Antibody Fv replacements against a Stage 0 sporulation protein A homolog

A cysteine on a strand, with the leucine and isoleucine of a helix nearby, marks the site on this Stage 0 sporulation protein A homolog from Eubacteriales. Glutamates, an arginine and several loop residues lie further along the surface.

Target: MYNVALIDNDIKCLEYMSRLLEGNEHITSLTCFQQRDGYLEELQKGNIHIAFIRLGSPGLHGFSLAKATRKVSPVTRIVFLASADSHAVIAFEERASGYLVLPVKQKRLDEVVENIMKRDLWRRGGLPE

Starting Fv: VH: EVQLVQSGAEVKKPGESLKISCKGSGYMFQLHLLGWVRQMPGKGLEWMGIIDPYNSDTRYSPSFQGQVTISADKSISTAYLQWSSLKASDTAMYYCARVKRRRGAMLFWGQGTLVTVSS VL: DIQMTQSPSSLSASVGDRVTITCRASQSISNYLNWYQQKPGKAPKLLIYAASILRSGVPSRFSGSGSGTDFTLTISSLQPEDFATYYCQQTDDEPFTFGQGTKVEVK

This is the structural model for those sequences.
Amino acid sequence: MYNVALIDNDIKCLEYMSRLLEGNEHITSLTCFQQRDGYLEELQKGNIHIAFIRLGSPGLHGFSLAKATRKVSPVTRIVFLASADSHAVIAFEERASGYLVLPVKQKRLDEVVENIMKRDLWRRGGLPE
Amino acid sequence: EVQLVQSGAEVKKPGESLKISCKGSGYMFQLHLLGWVRQMPGKGLEWMGIIDPYNSDTRYSPSFQGQVTISADKSISTAYLQWSSLKASDTAMYYCARVKRRRGAMLFWGQGTLVTVSS
Amino acid sequence: DIQMTQSPSSLSASVGDRVTITCRASQSISNYLNWYQQKPGKAPKLLIYAASILRSGVPSRFSGSGSGTDFTLTISSLQPEDFATYYCQQTDDEPFTFGQGTKVEVK
């Protein structure tokens, strides 16, 4: 149902989060990136529905990446990942579809994906998929 | 683009060793499970086992436990299937595939490696 | 090990036919069932996972149904490119066993 990108330059976080994301039944494709350029190239193909973007990772500049995402693909939903909830207010001001504090539990991830899915169904008149 | 490229066909004699490879590209190889499937000539598909390349955690079908070794070298995005002593009954096509966690779906497949073992 | 039995082993069909293939598990596997298509000389291709979820890019003429022990793959209107062998696979418990396959042939 969803094609998902995960962007974080920390390989341990990528491994951890990729296990949780692959465990979600609504995610049909997951592509992981350590660098902005590879992600932005893939994003231009127009097939990414949700991007999970790490905040507070050196060299990644997550809020700047979110801004670039909106320019390239305005329909892509953005969920932020952070070590603390200190950026949560800014993330909501940036119209993020979700905000996850590491370490993330499967239930919390599934809730965020479900909330995005519910918003999509309302926009499409309640029809699934 | 996700691709799994397998090593070329092999012709071997019983008792010889063999190691075939599966190289992943277009994705972060170490973050996804990789599985092996056997298909004997004219027969169906057989699940052999899986490996998590991140930590080398490996699980085998009981039918293949002790018969083959599954391994990976994440530094070169490559998984391996290996026999210490081939038998004629090992003649088959061998596929690698990227496996979705939880549902076990084999999303992307290599082109296959034909192994022929004849005396 | 969980045994998967497909029916029929082969069938002959014409373009435009509705084709139904069944898969039966030796014990309940909930909806942990995948369907694959394989053409001669090619690697298998995933069509459906979780019994009923179509992979992105798979034509809507393919559908999967069932839960527990009995599962069905349906092709609503067979196309020339659909002549192939189809396999089910359970992933409820390791080893993740396949059915023996169903060959769909030109009538």

All structures and outcomes here are computed, with each effect taken from a comparison of predicted interfaces and nothing measured. HC and LC mark the antibody's heavy and light chains, each numbered sequentially, and residues without a chain label belong to the target. Each step modifies the parent, the best design up to that point.

At the start, CDR-H1 covers the patch around Cys32, CDR-H2 faces Glu15 and Arg19 on the helix, and the basic CDR-H3 reaches from Glu22 into the following loop.

Step 1. Serine in place of HC Leu31, in CDR-H1, scores far below the parent. The leucine packs against Ile11, Leu14, Glu15 and Cys32, bridging helix and strand, whereas the serine variant has no reliable predicted pose. A small polar side chain probably cannot fill this largely nonpolar pocket. The leucine stays.

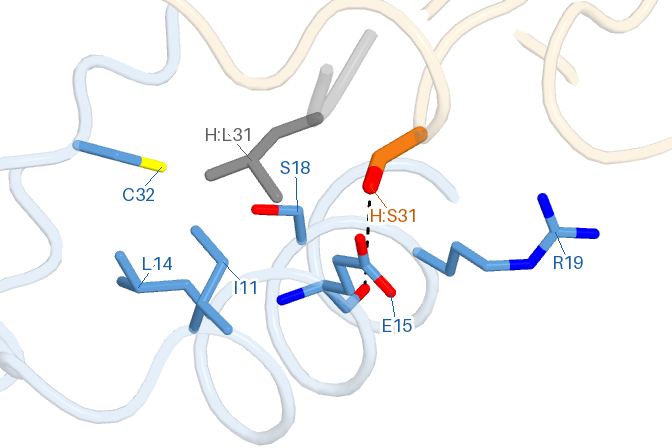
Serine in place of HC Leu31 near Ile11, Leu14, Glu15 and Cys32, with the old side chain gray, the new one orange and target residues blue. Only one of the repeated predictions is pictured each time, with dashes for its possible hydrogen bonds; the text follows the consensus of the predictions, so the two can differ.

Step 2. With tyrosine in place of HC Asp52, in CDR-H2, the modelled interface improves. Aspartate forms a salt bridge with Arg19 but also sits close to the like charge of Glu15. Tyrosine gives up the bridge, packs against Glu15 and hydrogen-bonds to it. A neutral ring with a hydroxyl seems to suit a spot flanked by opposite charges. This variant becomes the parent.

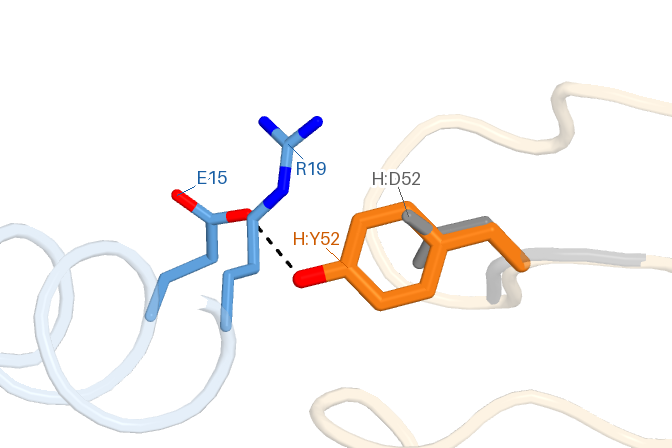
Tyrosine in place of HC Asp52, with Glu15 and Arg19.

Step 3. Glutamine in place of HC Tyr52, asparagine in place of HC Tyr54 and threonine in place of LC Ser56 are together predicted to diminish binding sharply. In the parent both CDR-H2 tyrosines rest on Glu15, while the CDR-L2 serine only grazes Thr28. The variant cannot be placed with confidence. Losing both rings is a plausible cause, though no replacement is isolated, and none is kept.

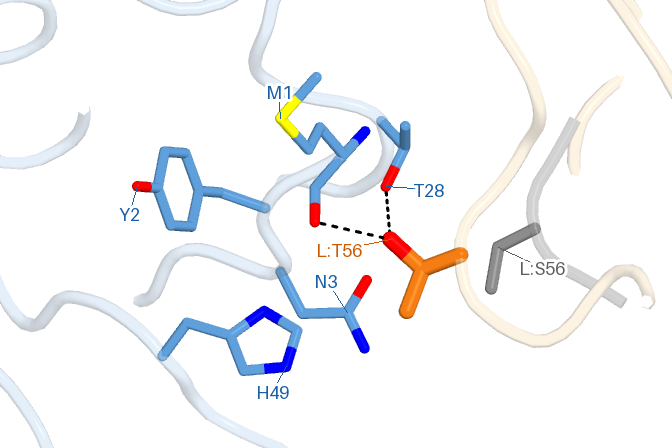
Threonine in place of LC Ser56, with Met1, Asn3 and Thr28.

Step 4. Leucine in place of HC Gln30, threonine in place of HC Leu31 and glycine in place of HC Val99 give a variant expected to be a much weaker binder. The parent's glutamine lies against Ile11, and its CDR-H3 valine just reaches Glu22. No dependable pose emerges. Threonine may be too short for the leucine's pocket, and glycine may loosen CDR-H3. The parent stands.

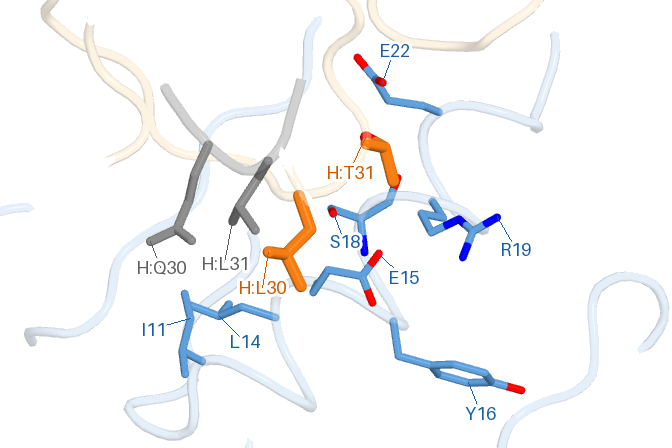
Leucine in place of HC Gln30 and threonine in place of HC Leu31, overlaid on the parent's pose near Ile11, Leu14 and Glu15.

Step 5. The combination of phenylalanine in place of HC Leu31, histidine in place of HC Arg103 and serine in place of LC Tyr49 is computed to be highly unfavorable. It removes the arginine that pairs with Glu25 and the framework tyrosine that hydrogen-bonds to the Glu25 backbone. The phenyl ring may also fit the Cys32 pocket poorly. With the pose uncertain, these explanations cannot be separated, and the set is dropped.

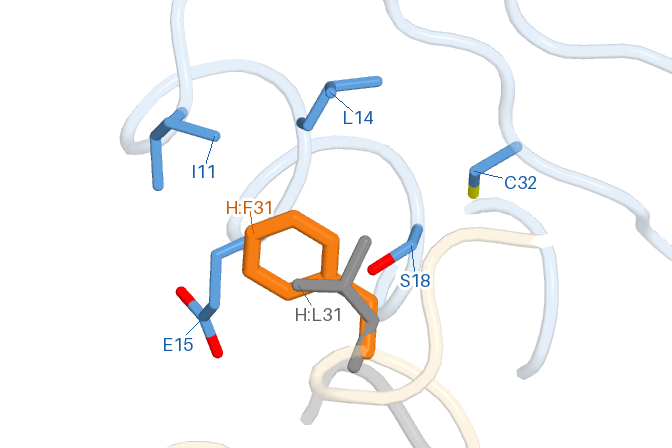
Phenylalanine in place of HC Leu31, with Ile11, Leu14, Glu15 and Cys32.

Step 6. With tyrosine in place of HC Leu31, leucine in place of HC Tyr52 and proline in place of LC Ala50, the modelled interface deteriorates badly. The CDR-L2 alanine makes only marginal contact with Glu25, and the variant has no trustworthy pose. Tyrosine could crowd the pocket, leucine has no hydroxyl to offer Glu15, and proline could strain its loop. Nothing carries forward.

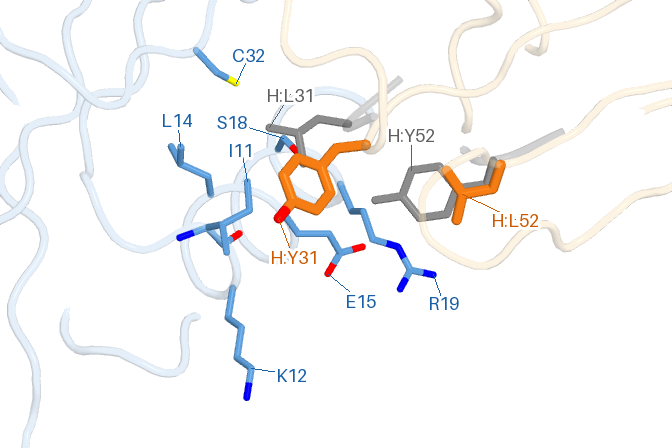
Tyrosine in place of HC Leu31 and leucine in place of HC Tyr52, overlaid on the parent's pose near Ile11, Glu15, Arg19 and Cys32.

Step 7. Leucine in place of HC Tyr52, aspartate in place of HC Tyr54 and asparagine in place of HC Arg102 score far below the parent. The CDR-H3 arginine lies against Gly23, hydrogen-bonds to its backbone and forms a salt bridge with Glu25. The variant's position is unresolved, but adding an acid near Glu15 while removing a base near Glu25 may well suit this acidic surface poorly. The parent is retained.

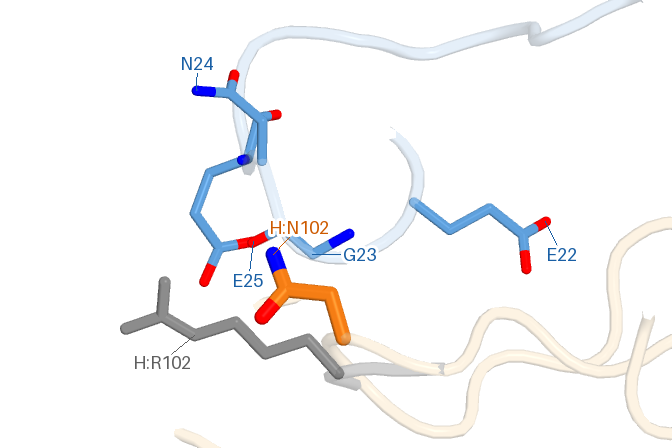
Asparagine in place of HC Arg102, overlaid on the parent's pose beside Glu22, Gly23, Asn24 and Glu25.

Step 8. Lysine in place of HC Arg102, leucine in place of LC Tyr49 and asparagine in place of LC Ser56 are together predicted to boost binding. Lysine keeps the packing on Gly23 but loses the arginine's polar contacts. Leucine forfeits the bond to the Glu25 backbone and merely brushes Thr28. Asparagine, reaching further than serine, packs on Met1 and hydrogen-bonds to its backbone and to Thr28. That makes the amide the likeliest contributor, though it is not tested alone. All three pass into the new parent.

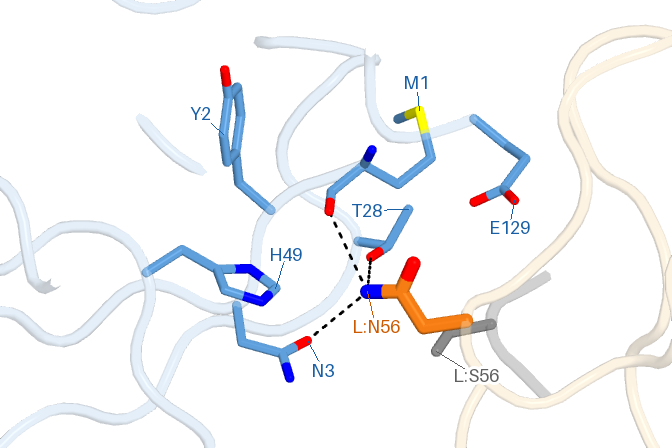
Asparagine in place of LC Ser56, with Met1, Asn3 and Thr28.

Step 9. A variant with aspartate in place of HC Tyr52, serine in place of HC Tyr54 and serine in place of LC Asn56 is expected to be a far weaker binder. CDR-H2 loses its hold on Glu15, the light chain's bonds to Met1 and Thr28 disappear, and HC Leu31 slips off Ile11. Salt bridges appear from HC Asp52 to Arg19 and from HC Arg101 to Glu22, but apparently do not make up for those losses. The variant is set aside.

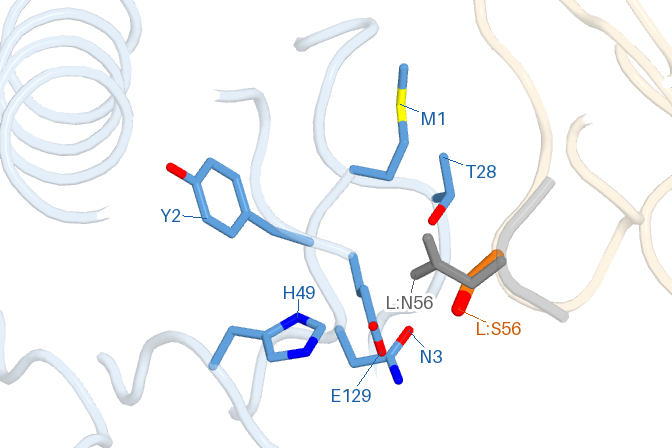
Serine in place of LC Asn56, with Met1, Asn3 and Thr28.

Step 10. Tryptophan in place of HC Tyr54 scores about level with the parent. The larger ring still packs against Glu15 and now reaches Ile11, while HC Leu31 loses its own contact with Ile11. The gain and loss may simply cancel. Tyrosine remains.

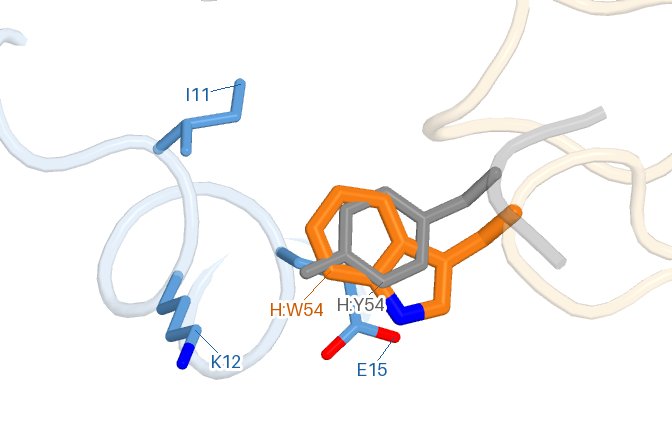
Tryptophan in place of HC Tyr54, with Ile11, Lys12 and Glu15.

Step 11. Arginine in place of HC Tyr52 is computed to be unfavorable. It forms a salt bridge with Glu15 but lies against the like-charged Arg19, mirroring the conflict seen with aspartate. Elsewhere, HC Arg101 gains a backbone hydrogen bond with Glu22, and LC Asn56 lets go of Met1. Either charge at HC position 52 seems to attract one neighbor and repel the other, and the tyrosine is kept.

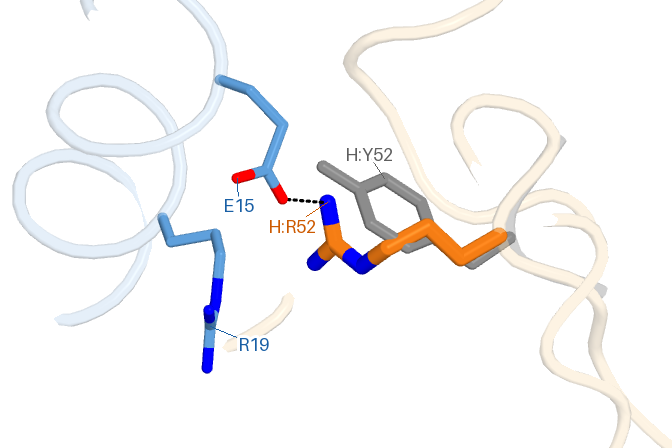
Arginine in place of HC Tyr52, with Glu15 and Arg19.

Step 12. Phenylalanine in place of HC His32, together with histidine in place of LC Ile53, scores above the parent. In CDR-H1, phenylalanine gives up a hydrogen bond to Glu22 but keeps the packing on Glu22 and Leu30 and extends it to Cys32. In CDR-L2, histidine stays on Met1 and leaves Glu25, while LC Asn56 loses its Met1 contacts. Better nonpolar coverage of the strand may explain the gain, although the two effects are not separated. Both replacements carry forward.

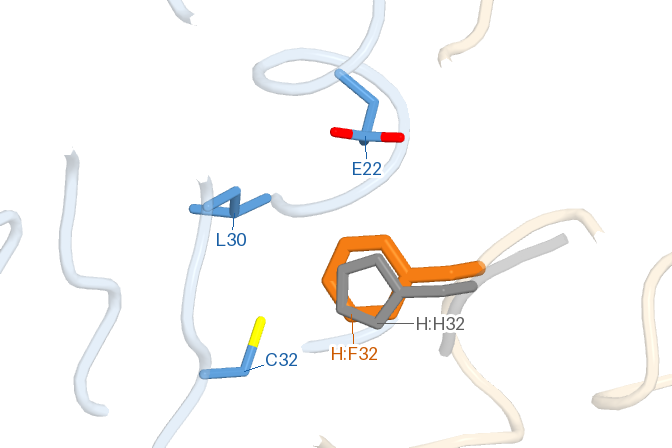
Phenylalanine in place of HC His32, with Glu22, Leu30 and Cys32.

Step 13. Serine in place of HC Leu31 and threonine in place of HC Arg101 are predicted to diminish binding greatly. The parent's arginine packs along Arg19 and Glu22, despite sharing a charge with the former. The variant yields no credible pose. Serine alone has a similar effect in step 1, so little can be learned about the threonine. Neither is adopted.

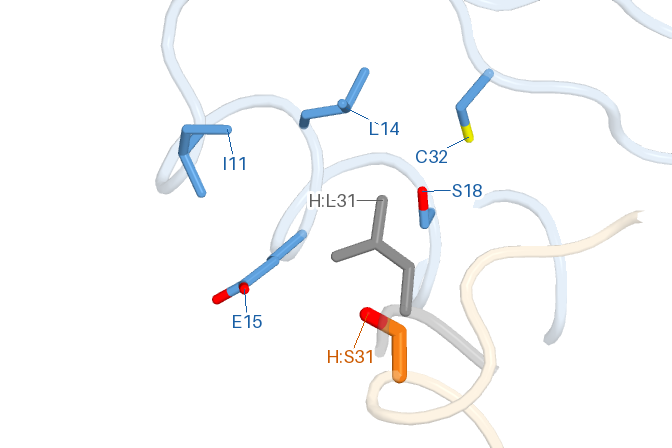
Serine in place of HC Leu31, with Ile11, Leu14, Glu15 and Cys32.

Step 14. With aspartate in place of HC Tyr52 and isoleucine in place of LC Leu54, the modelled interface deteriorates. The tyrosine, which by now packs on Arg19 as well as Glu15, gives way to a salt bridge with Arg19 and a repulsion from Glu15. Either light-chain residue only skims Met1. Together with step 2, this points to the aspartate as the likely cause. The parent holds.

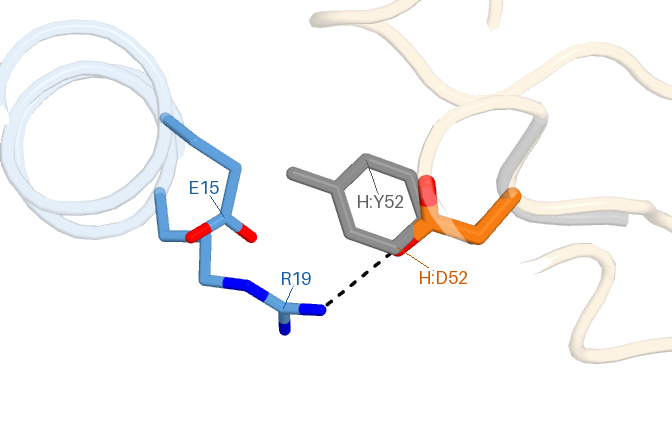
Aspartate in place of HC Tyr52, with Glu15 and Arg19.

Step 15. Tryptophan in place of HC Tyr54, now on the updated parent, leaves predicted binding essentially unchanged. The indole spreads over Ile11 and Lys12 in addition to Glu15. The contacts do not explain why this wider footprint brings no benefit, and the replacement is not taken up.

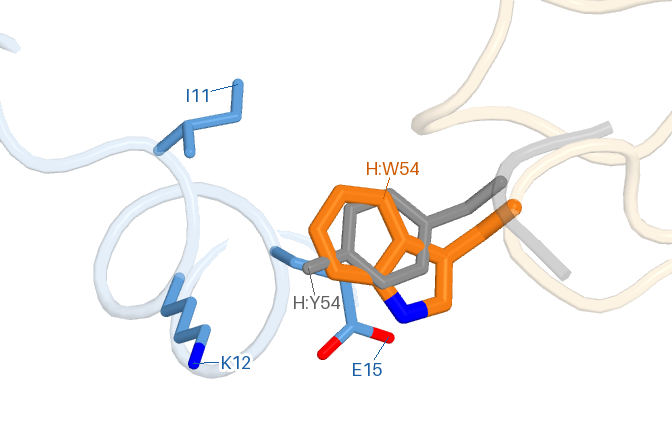
Tryptophan in place of HC Tyr54, with Ile11, Lys12 and Glu15.

Step 16. Serine in place of HC Leu31 with histidine in place of HC Phe32 is computed to be strongly unfavorable. Both parent residues pack against Cys32, and without them no convincing pose is found. Earlier parents dock with histidine at this position, so the serine is the stronger suspect. The pair is discarded.

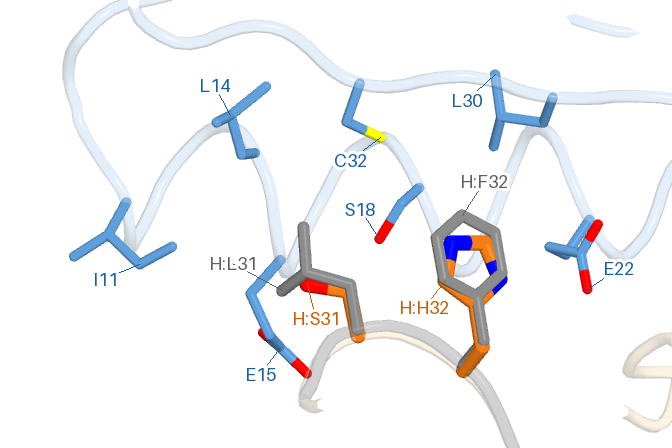
Serine in place of HC Leu31 and histidine in place of HC Phe32, overlaid on the parent's pose near Leu14, Glu22, Leu30 and Cys32.

Step 17. Isoleucine in place of HC Tyr54 scores below the parent. It still packs on Glu15, but neighboring HC Tyr52 loses both its hydrogen bond and its packing there. LC Asn56 regains a bond to the Met1 backbone, evidently without offsetting this. Since tryptophan is tolerated, an aromatic ring at HC position 54 may help seat HC Tyr52. The parent is unchanged.

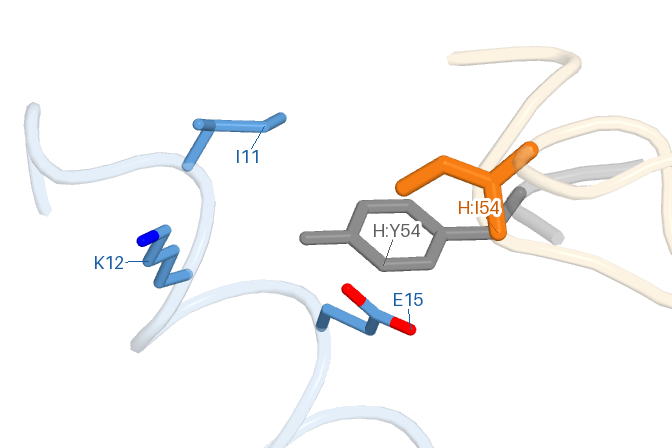
Isoleucine in place of HC Tyr54, with Ile11, Lys12 and Glu15.

The best design overall comes from step 12 and carries HC Phe32, Tyr52 and Lys102 with LC Leu49, His53 and Asn56. It is expected to be a much stronger binder than the starting Fv, although confidence in its predicted interface is only moderate.

Final Fv: VH: EVQLVQSGAEVKKPGESLKISCKGSGYMFQLFLLGWVRQMPGKGLEWMGIIYPYNSDTRYSPSFQGQVTISADKSISTAYLQWSSLKASDTAMYYCARVKRKRGAMLFWGQGTLVTVSS VL: DIQMTQSPSSLSASVGDRVTITCRASQSISNYLNWYQQKPGKAPKLLILAASHLRNGVPSRFSGSGSGTDFTLTISSLQPEDFATYYCQQTDDEPFTFGQGTKVEVK

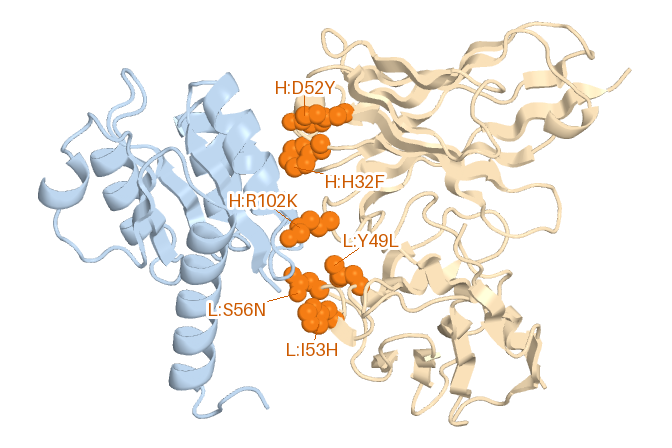
The whole final complex, with the target pale blue, the binder pale orange and side chains that differ from the start as orange spheres.

For this target, the predictions favor nonpolar CDR-H1 side chains around Cys32: leucine at HC 31 against Ile11 and Leu14, flanked by HC Met28 and HC Phe32, the latter adopted as part of a pair. Over Glu15 and Arg19 they favor a neutral, hydrogen-bonding tyrosine at HC 52, with tyrosine or tryptophan at HC 54.

The basic CDR-H3 also carries the modelled interface. HC Arg98 bonds to the backbone of Leu30 and HC Lys100 to those of Glu22, Asn24 and Ile27, though neither is varied. HC Arg101 lies along the helix, HC Lys102 covers Gly23, and HC Arg103 pairs with Glu25. At the edge, an amide at LC 56 bonds to Asn3 and Thr28, with support only from combined replacements.

The predictions argue against giving up HC Leu31, most clearly for serine, against either charge at HC 52, and against losing the aromatic ring at HC 54. A new salt bridge on this helix appears to be a poor trade when it costs packing and brings a like charge close.